# A helical minibinder for acyl-coenzyme A thioesterase THEM4

The site on acyl-coenzyme A thioesterase THEM4 from Ktedonobacterales posed a problem of mixed chemistry. Built largely from loops, it set prolines, a tyrosine and aliphatic side chains among charged groups and exposed backbone. A partner had to cover the nonpolar surfaces while repaying any polar group it stripped of water. All structures and binding effects described here were computational estimates, and only experiment could confirm them.

Target sequence: MEQLAFQDVFSGDLSQCWGCGCHNPHGLQIKSYWAEEGQETICTWQPQDQHTAAWLNVLSGGIIASLIDCHSVSTAMMVALHDAGYAWTSEPPVIYITASLQVTYLKPTPMTSPVTIRARVTEKGKKKMLVQSSLFAQDELCARGEVVAVRYTPATQ

Starting binder sequence: VAEVERLIDELVENATSEGEKYKAEVLAEAEGLSEAELEEVKEIITEIQRSVQKQFKGASPEEAERLDAAQDLLFEIFPEIVKMAEEKAAQ

The predicted pose of the binder on its target:
């Protein structure tokens, strides 16, 4: 049986994100799952030809940033809901958005195999979470991410 | 269950002024509920949380402050209700 990805539960506007919206045909449509329930998440995504960087057959740094951004914010929401005991639904009781995105590029990322992103919340605040993530290709660490995700309110717009 | 729902409604309306009072009353009242009633409370809180989240769009600064305070309190209450329901299920 196929496991349900976090993003698959959303509908309407929440399913239209360019990075992770399952109903955006122009987007990356990443899928996030628990690797270790409540603690660590995983996303595996296959690059395609249009995602190439300018010089080499390697994955564009901007695509890498998009993958890290969306998977990390999804991780923050998954952890927040898990810690509170909420099920995943199309109308979540809270939404998190990106306040800060930092990416460190360590090695060129080949496009010939899937990339895997693992993420964990390393600091839990009342309305913000610090998410650390690592992007792998062919078992090599190619990039790291640090995302500050904040709970959506009018003040965070 | 009806009294708990009433107290949660009051909590949302008065979140910035009397929110902690209503939180304590909700939790105290919930202690006397059965497992099935606590499951109903979980559904009630979930519905109210969804409503609060939707109301942020277009909210005035004062409304946003109230809604934010309500969301905080509901996020504190819900895990306690889950814990209570699990304890009753284990009896």
């Amino acid at each position: 049986m196929e496991q349900l990805a976090f993003q698959d539960v959303f509908s309407g506007d929440l399913s239209q994100c360019w990075g992770c919206g399952c109903h955006n045909p122009h987007g990356l449509q990443i899928k996030s799952y628990w690797a270790e329930e409540g603690q660590e998440t995983i996303c595996t995504w296959q690059p395609q030809d249009q995602h190439t960087a300018a010089w080499l057959n390697v994955l564009s740094g901007g695509i890498i940033a998009s993958l890290i951004d969306c998977h990390s914010v999804s991780t923050a929401m998954m952890v927040a809901l898990h810690d509170a005991g909420y099920a995943w639904t199309s109308e979540p009781p809270v939404i998190y958005i990106t306040a800060s995105l930092q990416v460190t590029y360590l090695k060129p990322t080949p496009m010939t195999s899937p990339v895997t992103i693992r993420a964990r919340v390393t600091e839990k605040g009342k309305k913000k979470m610090l998410v650390q993530s690592s992007l792998f290709a062919q078992d090599e660490l190619c990039a790291r991410g640090e995302v500050v995700a904040v709970r959506y309110t009018p003040a965070t717009q | 269950v009806a009294e708990v729902e009433r107290l949660i409604d009051e909590l949302v309306e008065n979140a910035t002024s009397e929110g902690e009072k209503y939180k304590a009353e909700v939790l105290a009242e919930a202690e006397g509920l059965s497992e099935a009633e606590l499951e109903e409370v979980k559904e009630i809180i979930t519905e109210i949380q969804r409503s609060v989240q939707k109301q942020f769009k277009g909210a005035s600064p004062e409304e946003a402050e109230r809604l934010d305070a309500a969301q905080d309190l509901l996020f504190e209450i819900f895990p306690e209700i889950v814990k209570m329901a699990e304890e009753k299920a284990a009896q």

The 91-residue binder approached with two helices. Helix 2 lay along the target's E91–I95 loop and reached its Y86 and P154. Helix 3 presented phenylalanines to the target's A84–Y86 segment and aspartates to its K126, K127 and R151. Every mutation was made in the binder, on the running best, which at first was the starting design.

1. When Q53F and F78R were applied, predicted binding persisted about unchanged. On helix 2, F53 kept the glutamine's contacts with target V94 and I95 and added P93. On helix 3, R78 traded packing against target A84 and G85 for hydrogen bonds to their backbone, while still touching Y86. The salt bridge from binder K54 to target E91 disappeared. Gains and losses may have cancelled, and neither mutation was kept.

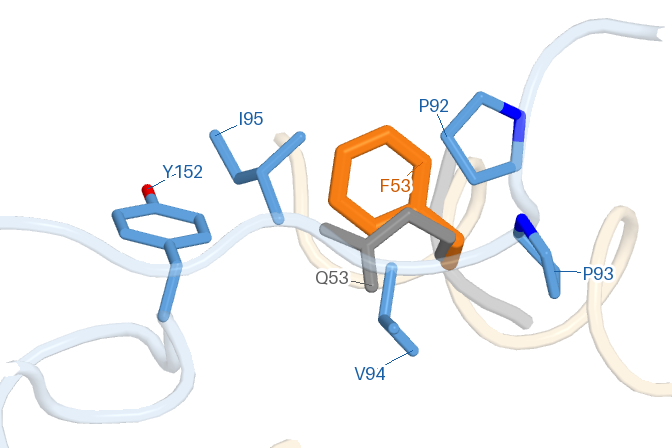
Q53F beside target P93, V94 and I95, with the old side chain in gray, the new one in orange and target residues in blue. These views use one predicted model apiece and draw its polar contacts as dashes; the text counts only contacts that most of the models share.

2. Given Q49D and F56R, both on helix 2, expected binding was greatly diminished, and no reliable complex emerged. Q49 had hydrogen-bonded to target Y86 and rested on P93, while F56 had covered target T153 and P154. Placing charges against these uncharged surfaces probably carried a desolvation cost, though either mutation could have been responsible. Both were discarded.

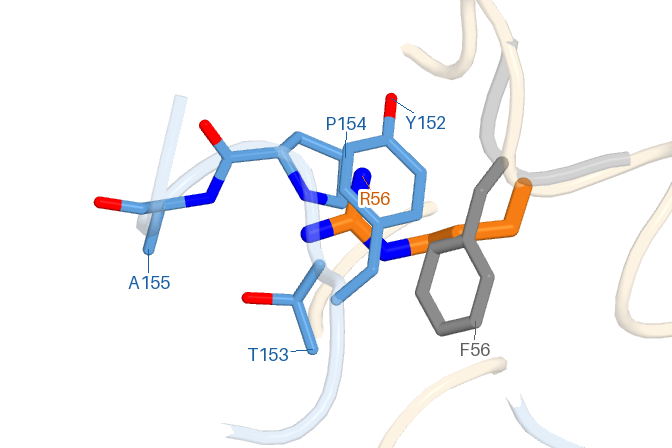
F56R near target T153 and P154, with the variant laid onto the earlier design's pose.

3. The predicted consequence of Q49H and R50V was strengthened binding. H49 retained the hydrogen bond to target Y86, packed against both Y86 and P93, and added a bond to the P93 backbone. V50 gave up the arginine's bond to the backbone of target E91 but lay against both E91 and P93. A polar ring and a compact hydrophobe seemed to suit this proline-rich loop, and the pair entered the running best.

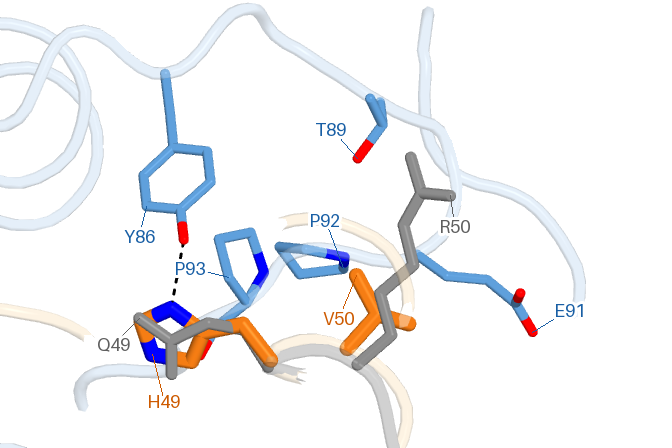
Q49H and R50V against target Y86, E91 and P93.

4. The F78V and P79M variant was predicted to leave the binder less able to bind. On helix 3, V78 still touched target A84 and Y86 but no longer G85, and M79 shifted from target A84 to D83. Binder H49 also lost its bond to the target's P93 backbone, and binder Q53 its contact with target V94. The cost may therefore have come from a wider change in seating. Neither mutation was retained.

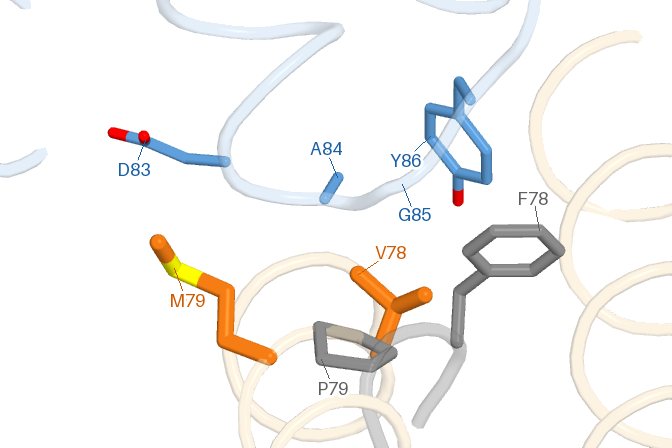
F78V and P79M alongside target D83, A84, G85 and Y86.

5. In the D72W variant, the binder's modelled hold on the target was far weaker, with no dependable docking arrangement. From helix 3, D72 had formed salt bridges with target K126, K127 and R151. Tryptophan removed the countercharge and brought a bulky ring to this basic cluster, either of which could explain the loss. The aspartate stayed.

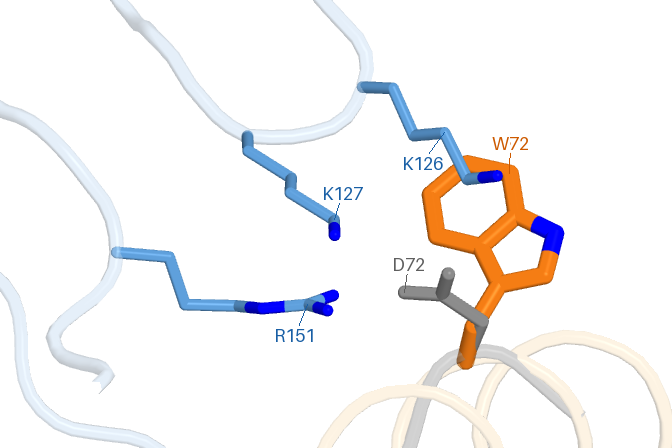
D72W near target K126, K127 and R151, with the variant superimposed on the earlier design's pose.

6. When I45F and P79L were applied, predicted binding weakened sharply, and the binder could not be placed with confidence. I45, on helix 2, had only grazed target Y86, and P79 had rested on target A84. These modest contacts did not explain so large an effect, although added bulk or altered helix geometry might have. Both mutations were dropped.

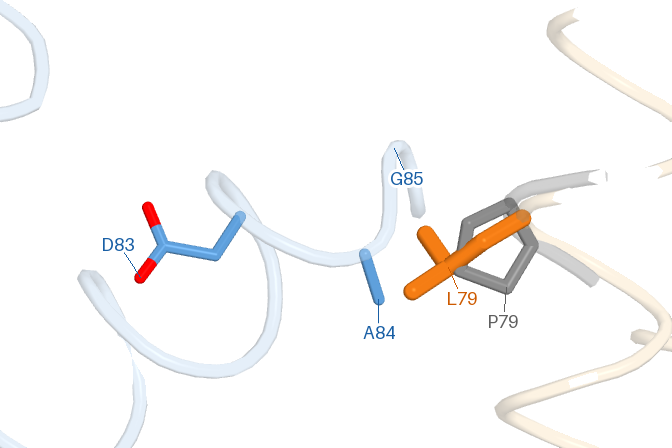
P79L near target D83, A84 and G85, with the variant overlaid on the earlier design's pose.

7. Given Q53A and F56Y, expected binding was much diminished, and the binder's position became uncertain. Q53 had spanned target P93, V94 and I95, which alanine was probably too short to cover. Tyrosine added a hydroxyl to the ring that had lain on target T153 and P154. The two effects could not be separated, and the running best stood.

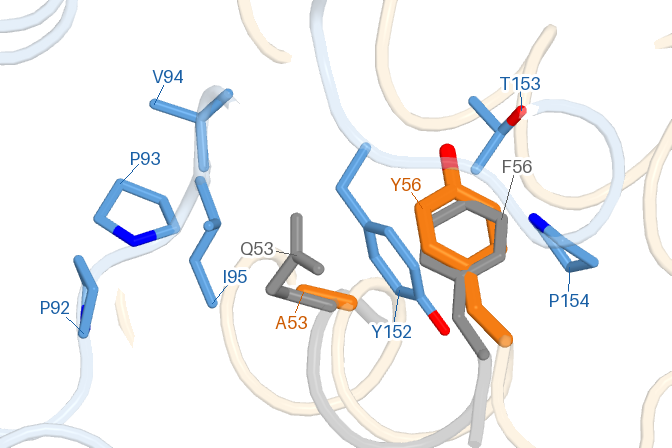
Q53A and F56Y with target P93, V94, I95, T153 and P154.

8. The computed consequence of F56M and D68E was stronger binding. M56 kept the contact with target P154 but released T153. On helix 3, E68 preserved the salt bridge to target K127 and the contact with T153, gained packing against K127, and gave up the bridge to R151. Binder Q53 gained a hydrogen bond to the target's I95 backbone, while binder Q71 lost its hold on target R151. Two flexible side chains perhaps let the helices settle more comfortably, and both were carried forward.

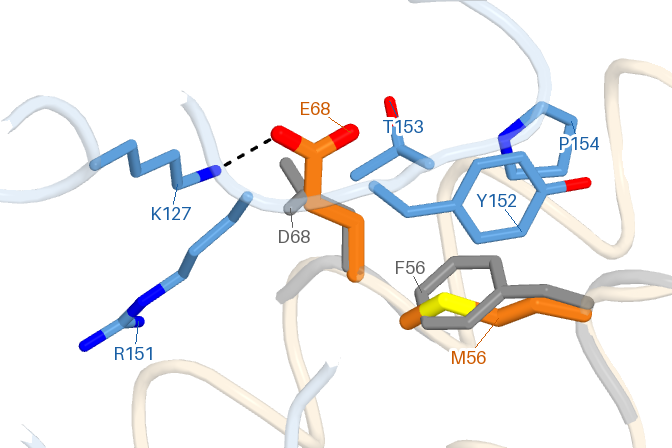
F56M and D68E among target K127, R151, T153 and P154.

9. The Q71S variant was predicted to leave the binder better able to bind. On helix 3, Q71 had hydrogen-bonded to the backbone of target P93, whereas serine scarcely reached that residue. Binder V50 gained contact with target P92, but the Q53 bond to target I95 and the D72 bridge to target R151 vanished. The contacts alone did not account for the gain, though the smaller residue may have relieved crowding. S71 joined the running best.

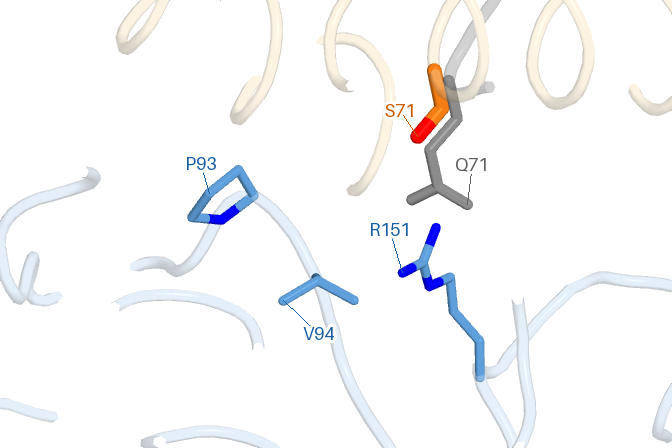
Q71S near target P93, V94 and R151.

10. In the F75L and F78M variant, the binder's modelled hold was stronger. On helix 3, L75 retained target V94 and R151 but released A84 and Y86, while M78 kept only Y86. Elsewhere, binder I45 packed against target Y86, H49 recovered its bond to the target's P93 backbone, and D72 again bridged to target R151. Removing two rigid rings plausibly allowed neighboring groups a better fit. Both mutations were adopted.

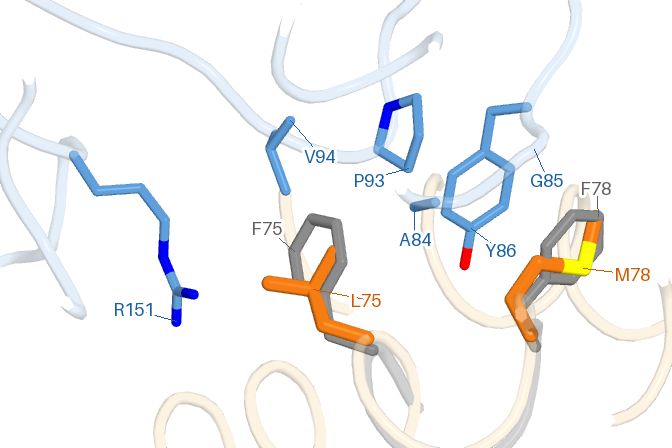
F75L and F78M with target A84, G85, Y86, V94 and R151.

11. When H49F was applied, predicted binding weakened greatly. Phenylalanine still packed against target Y86 and P93 and even reached V94, but it could make neither of the histidine's hydrogen bonds, to Y86 and to the P93 backbone. A new bond from the backbone of binder L74 to target Y86 evidently did not compensate. This single mutation suggested that position 49 needed polar atoms as well as a packing surface, and H49 remained.

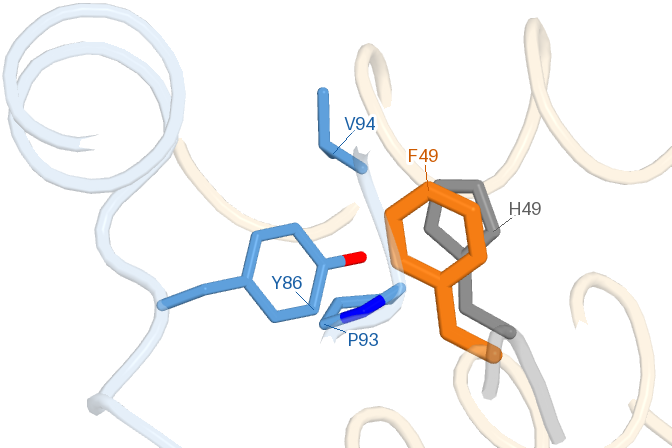
H49F against target Y86, P93 and V94.

12. Given T46R and Q53E, both on helix 2, expected binding was severely diminished. R46 touched target Y86 just as threonine had. E53, however, lost the glutamine's packing on target P93 and I95, merely brushing P93, R151 and P154, and binder H49 lost its backbone bond to target P93. A carboxylate probably suited this nonpolar patch poorly, although R46 could have contributed. The pair was set aside.

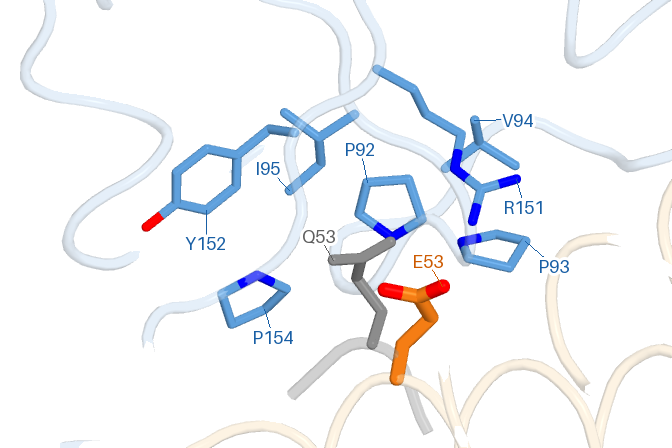
Q53E near target P93, I95, R151 and P154.

13. The predicted consequence of D72Y and L75W was greatly weakened binding, with no trustworthy pose. D72 had paired with target K127 and R151, and L75 had packed against V94 and R151. As with D72W, an aromatic ring displaced the negative charge, while tryptophan at 75 may have added crowding. Neither mutation was kept.

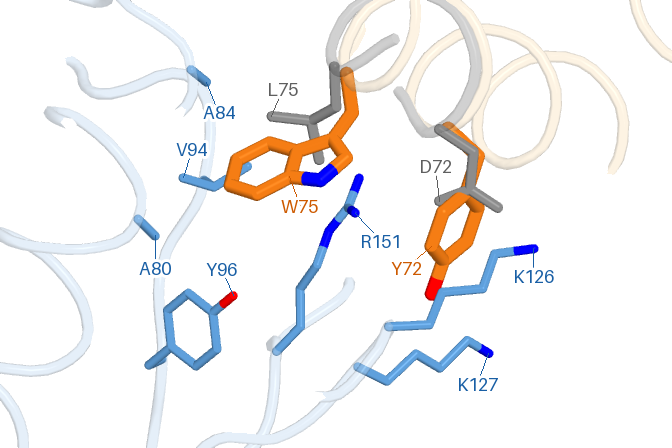
D72Y and L75W with target V94, K126, K127 and R151.

14. The T46V and L74M variant was computed to leave the binder less able to bind. V46 packed against target Y86 as threonine had, and M74, on helix 3, remained as marginal to that ring as leucine. Only the contact between binder V82 and target G85 was lost, so the cause was unclear. The running best was unchanged.

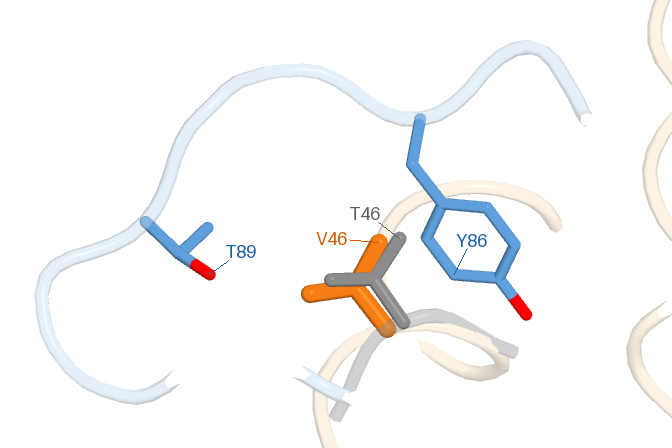
T46V beside target Y86 and T89.

15. In the V50I and M56I variant, the binder's predicted hold was weaker. I50 touched the same target residues as valine, E91 and P93, and I56 added target T153 to P154. However, binder K57 lost its salt bridge to target D13, and binder L75 its packing on target R151. The isoleucines may have shifted the binder slightly, and both were rejected.

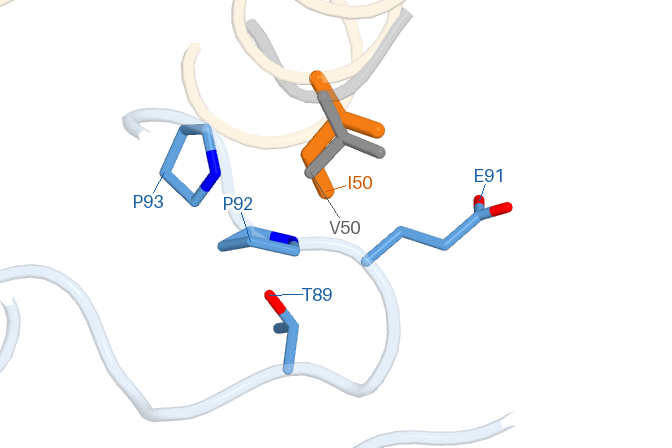
V50I against target E91 and P93.

The best design overall was variant 10, carrying Q49H, R50V, F56M, D68E, Q71S, F75L and F78M. Its predicted binding was far better than that of the starting design, and its interface was modelled with confidence.

Final binder sequence: VAEVERLIDELVENATSEGEKYKAEVLAEAEGLSEAELEEVKEIITEIHVSVQKQMKGASPEEAERLEAASDLLLEIMPEIVKMAEEKAAQ

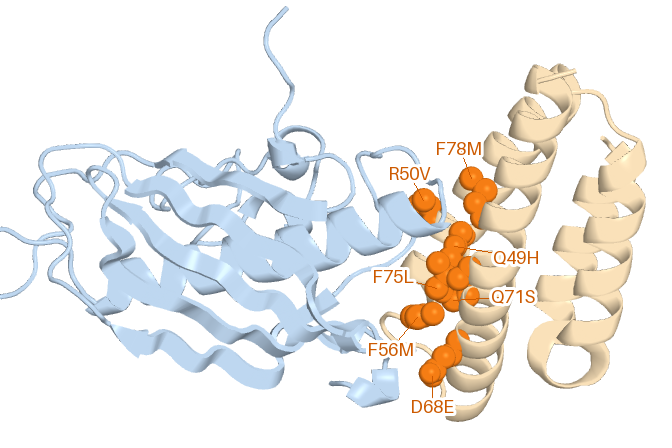
The final complex, with the target in pale blue, the binder in pale orange and side chains that differ from the start as orange spheres.

For this target, the predictions favored a hydrogen-bonding ring, histidine, at binder position 49, facing target Y86 and P93. They also favored aspartate at 72 against target K127 and R151, and a small side chain, serine, at 71. These preferences rested on single mutations.

Paired mutations gave less certain support to valine at 50 and an uncharged residue larger than alanine at 53, both on the target loop around P93. They also favored methionine at 56 on target P154, glutamate at 68 by target K127, and leucine at 75 and methionine at 78 on target V94 and Y86, respectively. Binder lysines 54 and 57 supplied further salt bridges to target E91 and D13.

The changes to avoid were a purely nonpolar ring at 49 and aromatics at 72. More tentatively, the predictions disfavored acids at 49 or 53, arginine or tyrosine at 56, tryptophan at 75 and larger replacements for P79. Overall, they favored moderately sized side chains with well-placed polar groups over added bulk.